The target was a DUF7718 domain-containing protein from unclassified Deltaproteobacteria.

Target sequence: MGFTVQLEVWHDAKWNPIVRYDGSHGFPHKDVFRRNGESRKEPLKMSFKEALVFADKDIRDRWEIYLQRFLRGDWP

Starting nanobody, numbered sequentially like the target: QVQLQESGGGLVQAGGSLRLSCAASGSISSLKVMGWYRQAPGKQREFVAISLRSGTQVAGSVKGRFTISRDNAKNTVYLQMNSLEPEDTAVYYCNVVHRLREYWGQGTQVTVSA

Structure prediction before any mutation:
């Protein structure tokens, strides 16, 4: 049983992830995406319920910072 | 929908200056990210400058030479380009992110002759 909470930006006629919190693969994790196409995965040391709450708050609080970094070509 | 209109490009000698403008029109709130990118022939489009409510940022390659500014009343972003070098030759694109949708202008050619 998984969850997904993500920040996306619309370009190239589709939504593209910038930051994704995801419970797939049996553990909660944070994926980050660069504008150049690179990505990396960061495991979260917390329960799925805790990760969902954290992810929702993190995206609401930090989406502008994540977007700014993405637009510069940096890691979010 | 958001429409972008760039202006101010052209031919200039090395060491010269140009000021690019980009006016955004359509259904827009004041909460938007505006910026500039450029693409030289045969190269990937690269970040030049970005203006947010929290401040501005420029690419390291143009720091000290280019300045971004904005006029929120006119929904317009500016790129002041000083001390231009032939390596700055590119099509410059205005970029706006509004409600998490990215919009691009058509581009304006900047050519810097030796």
């Amino acid at each position: 049983m998984g969850f997904t909470v993500q920040l996306e930006v619309w370009h190239d006629a589709k939504w593209n992830p910038i930051v994704r919190y995801d419970g797939s693969h049996g553990f909660p994790h944070k994926d980050v995406f660069r504008r150049n196409g690179e990505s990396r995965k960061e495991p979260l040391k917390m329960s799925f319920k805790e990760a969902l709450v954290f992810a929702d708050k993190d995206i609401r609080d930090r989406w502008e910072i994540y977007l700014q970094r993405f637009l510069r070509g940096d890691w979010p | 929908q958001v429409q972008l209109q760039e202006s101010g490009g052209g031919l200039v000698q090395a060491g010269g200056s140009l000021r690019l403008s980009c006016a955004a029109s359509g259904s827009i709130s004041s909460l938007k990210v505006m910026g500039w990118y450029r693409q030289a022939p045969g190269k990937q489009r690269e970040f030049v400058a970005i203006s947010l409510r929290s401040g501005t940022q420029v690419a390291g390659s143009v720091k000290g030479r280019f300045t971004i500014s904005r006029d929120n009343a006119k929904n317009t972003v500016y790129l002041q380009m000083n001390s231009l070098e032939p390596e700055d030759t590119a099509v410059y694109y205005c970029n706006v992110v509004h409600r998490l949708r990215e919009y691009w202008g058509q581009g304006t050619q900047v050519t810097v002759s030796a």

All structures and mutational effects described here were computed rather than measured.

## Design 1: Arg101→Met

Arg101→Met was evaluated against the starting nanobody, the first template, and the prediction was strongly unfavorable. In CDR3, Arg101 had lain against Trp10 and Trp15 of the target; with methionine, no reliable complex was obtained. Methionine is long but uncharged, so these aromatic rings may favor a cation.

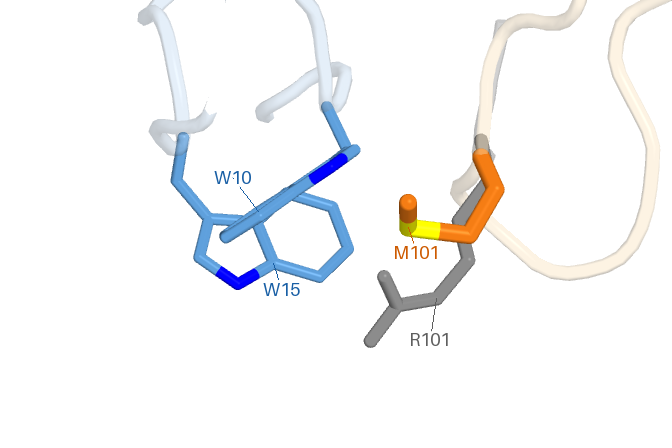
Arg101→Met overlaid on the template pose near target Trp10 and Trp15, with the old side chain gray, the new one orange and target residues blue. Only one of the repeated predictions is pictured each time, with dashes for its possible hydrogen bonds; the text counts only contacts that most of the models share.

## Design 2: Leu31→Tyr

Predicted binding with Leu31→Tyr exceeded that of the template. This CDR1 leucine had made no persistent contact, whereas tyrosine, with its ring and hydroxyl, rested against Trp63 and hydrogen-bonded to Glu64 in the target helix. These contacts accompanied the gain without necessarily causing it. The design became the template.

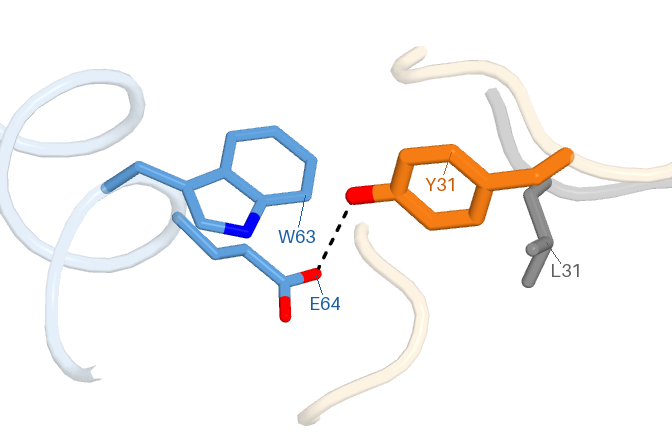
Leu31→Tyr with target Trp63 and Glu64.

## Design 3: Arg53→Ser

With Arg53→Ser, modelled binding stayed about level, and the template was kept. The CDR2 salt bridge to target Glu64 disappeared, as did both contacts of binder Tyr31. However, binder Lys32 now paired with Glu64, which may have compensated.

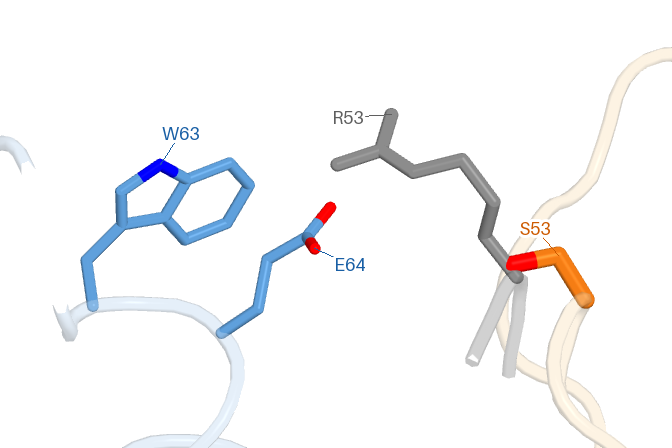
Arg53→Ser with target Trp63 and Glu64.

## Design 4: Tyr31→Ile

Compared with the template, Tyr31→Ile was computed to weaken binding and was discarded. Isoleucine, shorter and unable to hydrogen-bond through its side chain, kept neither contact with target Trp63 and Glu64. Like the original leucine, it placed an aliphatic group where it found no lasting partner.

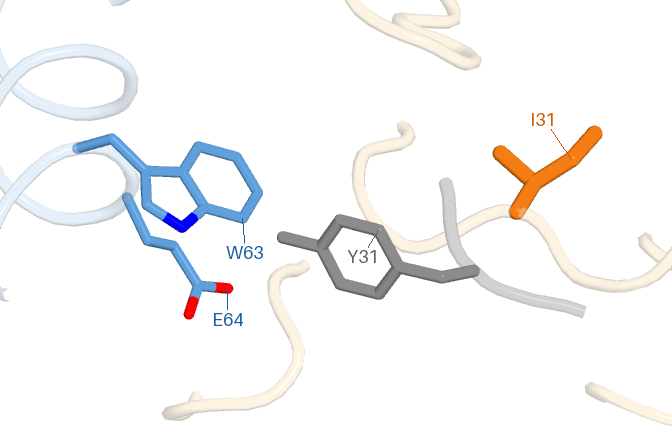
Tyr31→Ile with target Trp63 and Glu64.

## Design 5: Asn95→Asp

The prediction for Asn95→Asp was strongly unfavorable. Asn95, at the base of CDR3, had only grazed target Arg35 and Leu71, yet the similarly sized aspartate left no credible pose and was rejected. Such slight contacts hardly explained the loss, although a partly buried charge could have been costly.

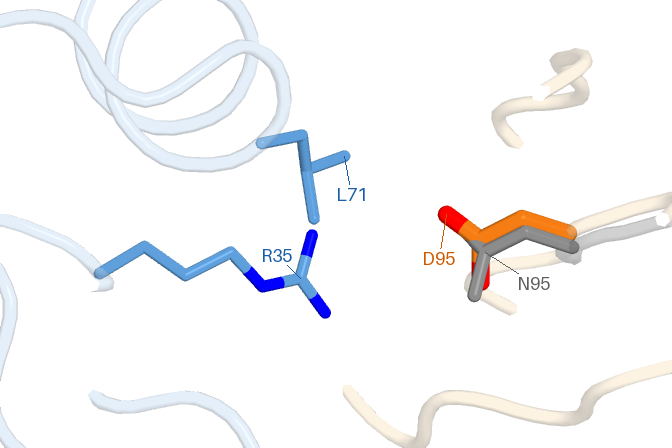
Asn95→Asp with target Arg35 and Leu71.

## Design 6: Arg53→Tyr/Gln57→Trp

Arg53→Tyr/Gln57→Trp was expected to bind far worse than the template and was dropped. In CDR2, Arg53 had paired with target Glu64, while Gln57 had hydrogen-bonded to target Gln68 and Arg72 and leaned on the latter. With aromatics at both positions, no dependable complex emerged. Arg53 had already proved replaceable by serine, but either new ring might have been too bulky.

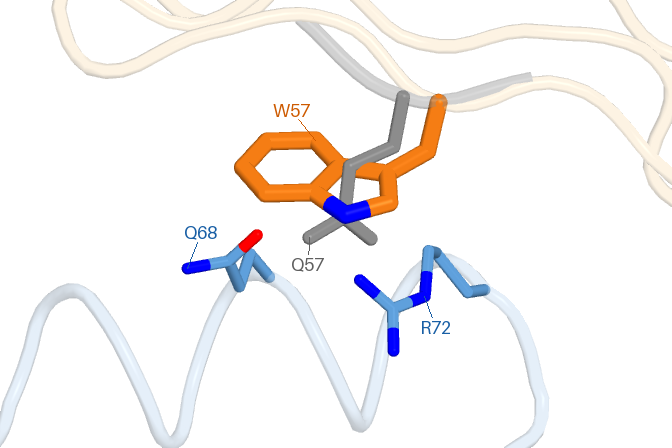
Gln57→Trp with target Gln68 and Arg72.

## Design 7: Arg99→Phe/Arg101→Tyr

With Arg99→Phe/Arg101→Tyr, predicted binding fell sharply, and the template stood. In this template, Arg99 brushed target Trp15 and Arg101 lay against target Trp10; the double mutant could not be placed reliably. Losing the charge at position 101 echoed design 1, although the two mutations could not be separated.

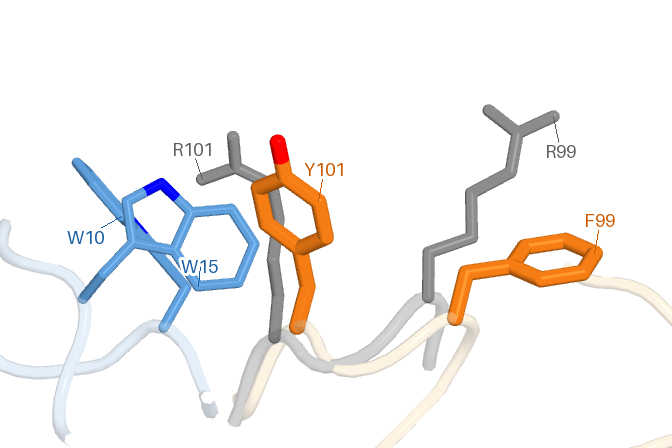
Arg99→Phe/Arg101→Tyr with target Trp10 and Trp15.

## Design 8: Arg101→Lys

Relative to the template, Arg101→Lys was computed to strengthen binding and was carried forward. Lysine lay against both target Trp10 and Trp15, where the template's arginine engaged only Trp10. Together with the methionine result, this suggested that the tryptophans favored a flexible chain ending in a positive charge, as in cation–π interactions.

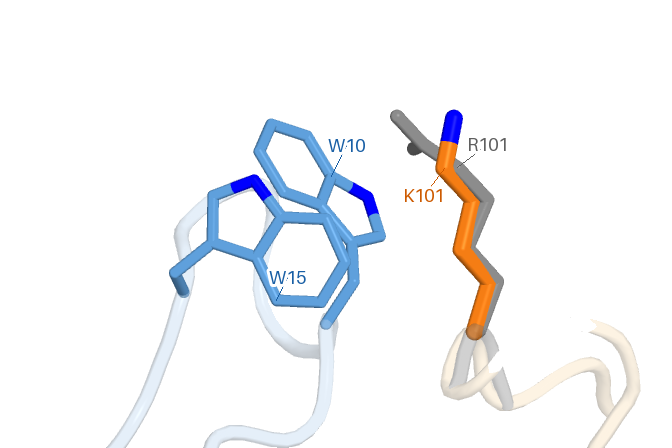
Arg101→Lys with target Trp10 and Trp15.

## Design 9: Ile50→Met

The prediction for Ile50→Met was favorable, making it the new template. This CDR2 isoleucine had only skimmed target Gln68 and Arg72, whereas methionine settled against target Gln68 and Leu71. Its longer, unbranched chain probably fitted the helix better, even though binder Gln57 stopped packing against target Arg72.

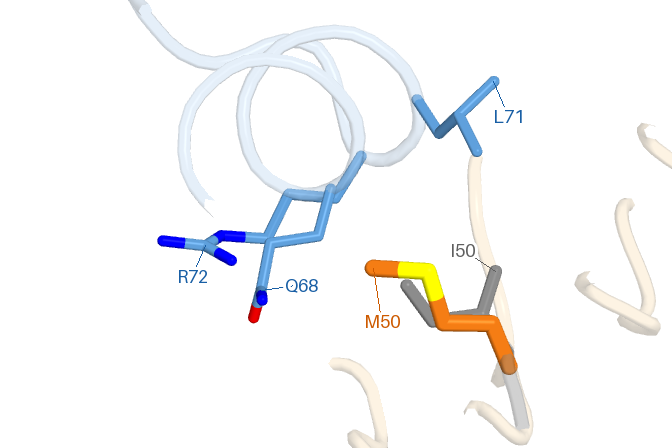
Ile50→Met with target Gln68, Leu71 and Arg72.

## Design 10: Gln57→Asn

Modelled binding with Gln57→Asn roughly matched the template, which was retained. The shorter amide kept the hydrogen bond to target Gln68 and exchanged the one to target Arg72 for packing against that residue, apparently an even trade.

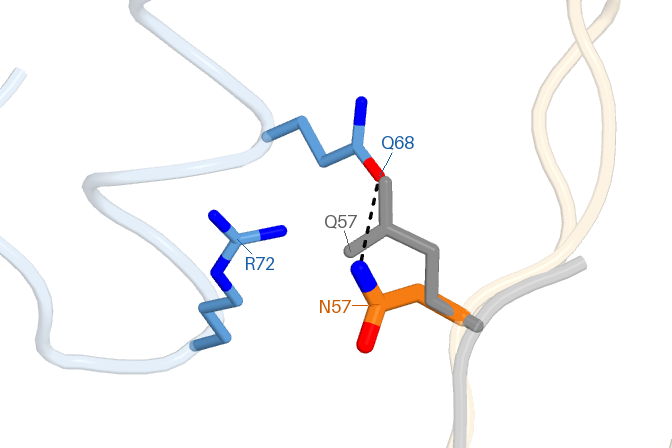
Gln57→Asn with target Gln68 and Arg72.

## Design 11: Val97→Leu

With Val97→Leu, predicted binding declined, and the mutation was not kept. Valine in CDR3 had rested on target Leu71; leucine met target Leu67 instead, while binder Tyr31 and Leu100 both lost contact with target Trp63. The larger side chain may have disturbed the surrounding fit.

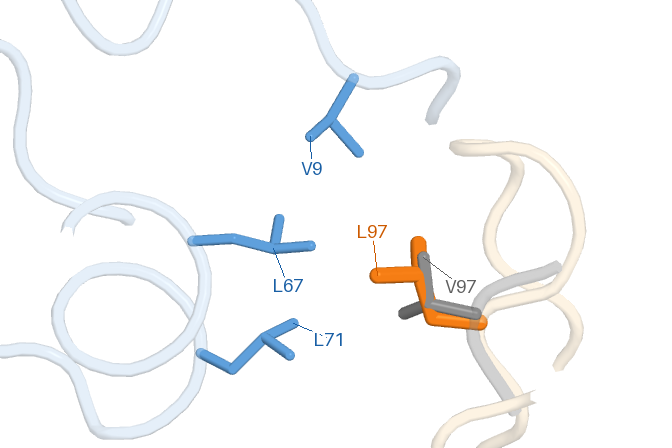
Val97→Leu with target Val9, Leu67 and Leu71.

## Design 12: Tyr31→Arg

Against the template, Tyr31→Arg was computed to be about neutral and was not adopted. Arginine formed no stable contact, even with the oppositely charged target Glu64. The tyrosine's interactions with target Trp63 and Glu64 therefore appeared dispensable in this background.

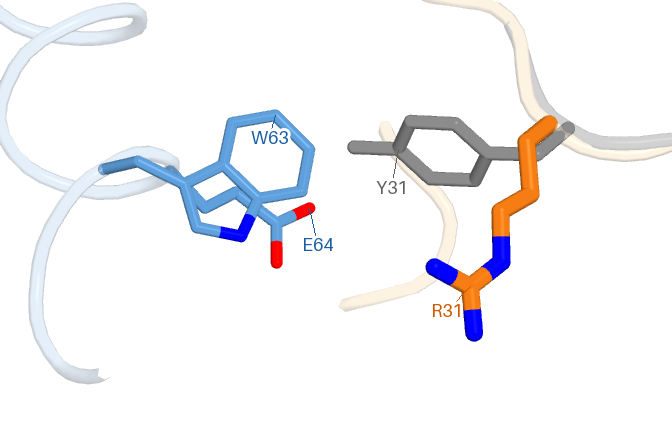
Tyr31→Arg with target Trp63 and Glu64.

## Design 13: Tyr31→Asp

The prediction for Tyr31→Asp was neutral, so tyrosine remained. Aspartate also lost the contacts with target Trp63 and Glu64. Tolerance of either charge suggested an exposed position better suited to polar groups than to leucine or isoleucine, although those had been tested in earlier templates.

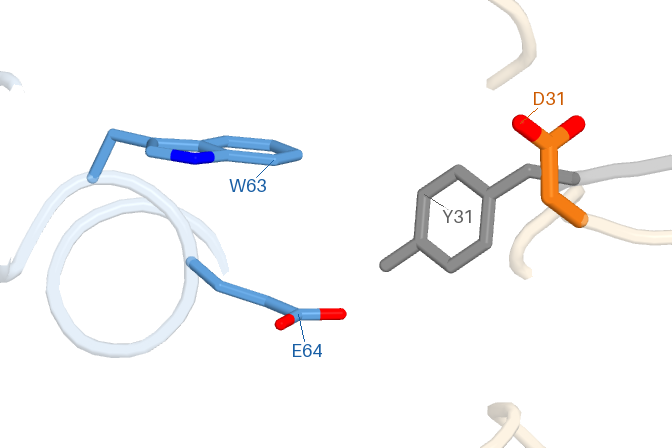
Tyr31→Asp with target Trp63 and Glu64.

## Design 14: Glu102→Ile

Glu102→Ile was expected to bind far worse than the template and was rejected. Isoleucine preserved this CDR3 position's backbone hydrogen bond to target Trp10 and its packing on His11, and added contacts with target Val9 and Leu71. However, the salt bridge to target Arg35 vanished and the pose shifted. Binder Tyr31 lost target Trp63 and Glu64, and binder Val33 lost target Leu71. The charge pair had probably helped orient the nanobody.

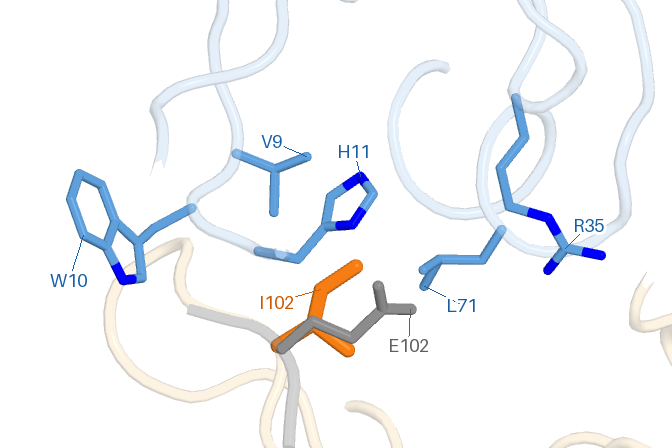
Glu102→Ile with target Val9, Trp10, His11, Arg35 and Leu71.

## Design 15: Met50→Ile/Lys101→Pro

With Met50→Ile/Lys101→Pro, predicted binding dropped steeply, and neither mutation was kept. Met50 had engaged target Gln68 and Leu71, and Lys101 the target's Trp10 and Trp15, but no trustworthy pose remained. Because this sequence differed from design 8 only at position 101, proline was implicated. It removed the cation and may have distorted the backbone between binder Leu100 and Glu102, both hydrogen-bonded to target Trp10.

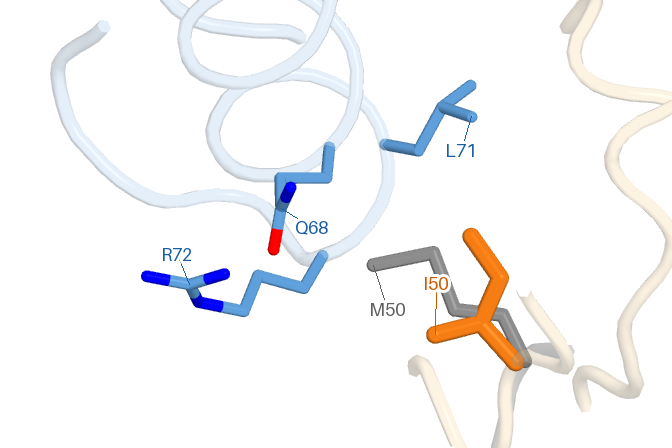
Met50→Ile overlaid on the template pose, with target Gln68, Leu71 and Arg72.

## Design 16: Val33→Phe/Glu102→Thr

Compared with the template, Val33→Phe/Glu102→Thr was computed to be much weaker and was set aside. Val33 in CDR1 had touched target Leu71, and Glu102 had engaged target Trp10, His11 and Arg35; the mutant gave no convincing complex. Threonine could not form the salt bridge, consistent with design 14, but phenylalanine might also have contributed.

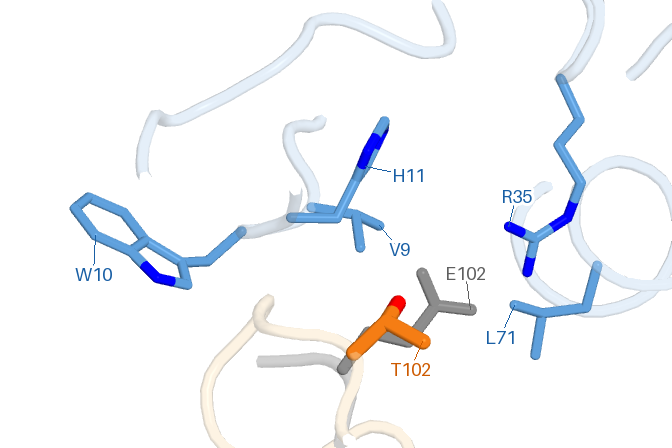
Glu102→Thr overlaid on the template pose, with target Val9, Trp10, His11, Arg35 and Leu71.

## Design 17: Val33→Tyr/Arg99→Lys

The prediction for Val33→Tyr/Arg99→Lys was favorable, and it became the template. Where valine had met only target Leu71, tyrosine spanned Leu67, Gln68 and Leu71 and hydrogen-bonded to Glu64, suiting a helix face of mixed polarity. Lys99, like arginine, only brushed target Trp15. Binder Gln57 regained its packing on target Arg72, while binder Tyr31 lost both contacts. The new contacts centered on Tyr33, but neither mutation was tested alone.

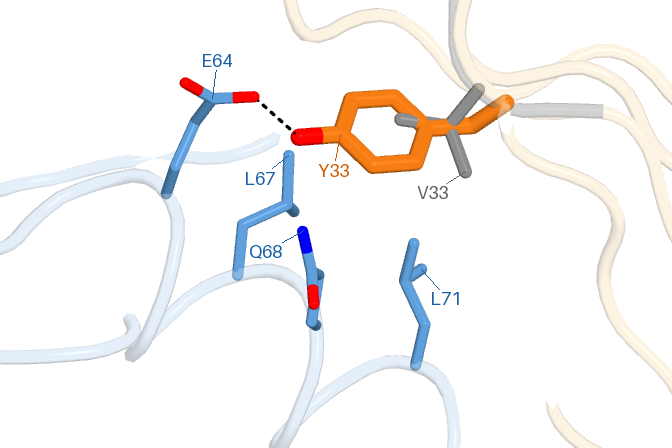
Val33→Tyr with target Glu64, Leu67, Gln68 and Leu71.

## Design 18: Lys32→Asp/Val97→Gln

Modelled binding with Lys32→Asp/Val97→Gln fell far below the template, which was kept. Lys32 in CDR1 had formed a salt bridge with target Glu64, and Val97 had rested on target Leu71; the mutant had no reliable pose. Charge repulsion at the first site, a polar amide against leucine at the second, or both could have been responsible.

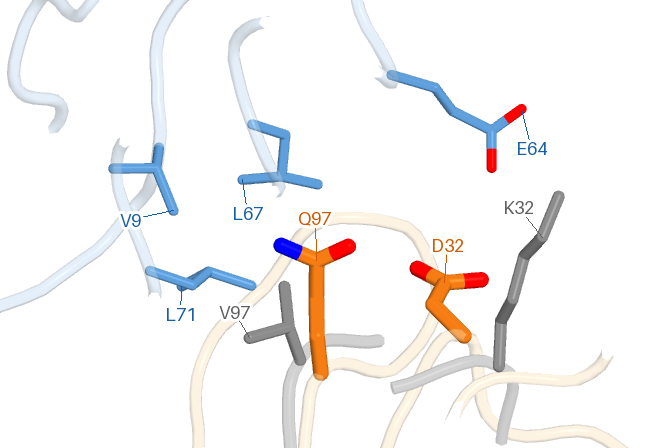
Lys32→Asp/Val97→Gln overlaid on the template pose, with target Val9, Glu64, Leu67 and Leu71.

## Final design and target preferences

Design 17 was the best overall, with a confidently modelled interface and far better predicted binding than the starting nanobody. It carried Leu31→Tyr/Val33→Tyr/Ile50→Met/Arg99→Lys/Arg101→Lys.

Final sequence: QVQLQESGGGLVQAGGSLRLSCAASGSISSYKYMGWYRQAPGKQREFVAMSLRSGTQVAGSVKGRFTISRDNAKNTVYLQMNSLEPEDTAVYYCNVVHKLKEYWGQGTQVTVSA

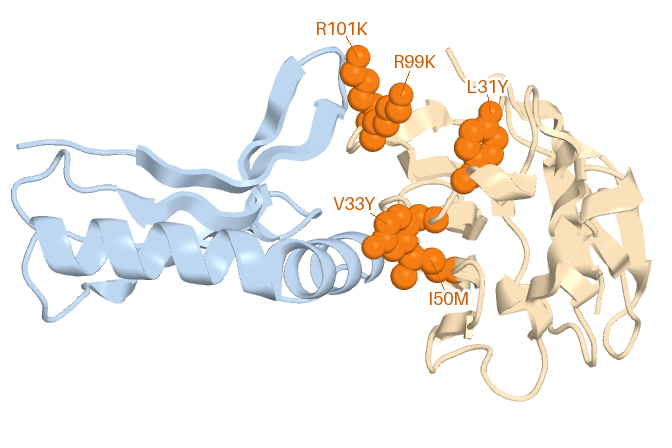
The final complex, with the target pale blue, the binder pale orange and side chains differing from the start as orange spheres.

Along the target's strands, the predictions favored a CDR3 whose Leu100 and Glu102 made backbone hydrogen bonds to target Trp10. Leu100 supplied a hydrophobic chain for target Leu7, Trp15 and Trp63. Position 101 favored a cation, preferably lysine, against target Trp10 and Trp15, and position 102 an acid facing target Arg35.

On the helix, the best model surrounded target Leu71 with the binder's aromatic Tyr33, flexible Met50 and compact Val97. Binder Lys32 paired with target Glu64, and an amide at position 57 served target Gln68 and Arg72. The unmutated binder residues Tyr37, Phe47 and Leu52 completed the interface, meeting target Arg35 and the Leu71 backbone, Arg72, and Gln68, respectively.

The predictions tolerated serine at binder position 53 and either charge at 31. They disfavored uncharged replacements at 101 or 102, aspartate at 95, leucine at 97 and aliphatic residues at 31. Aromatics at 53 and 57, and Asp32 with Gln97, were disfavored as pairs, their individual effects remaining unresolved.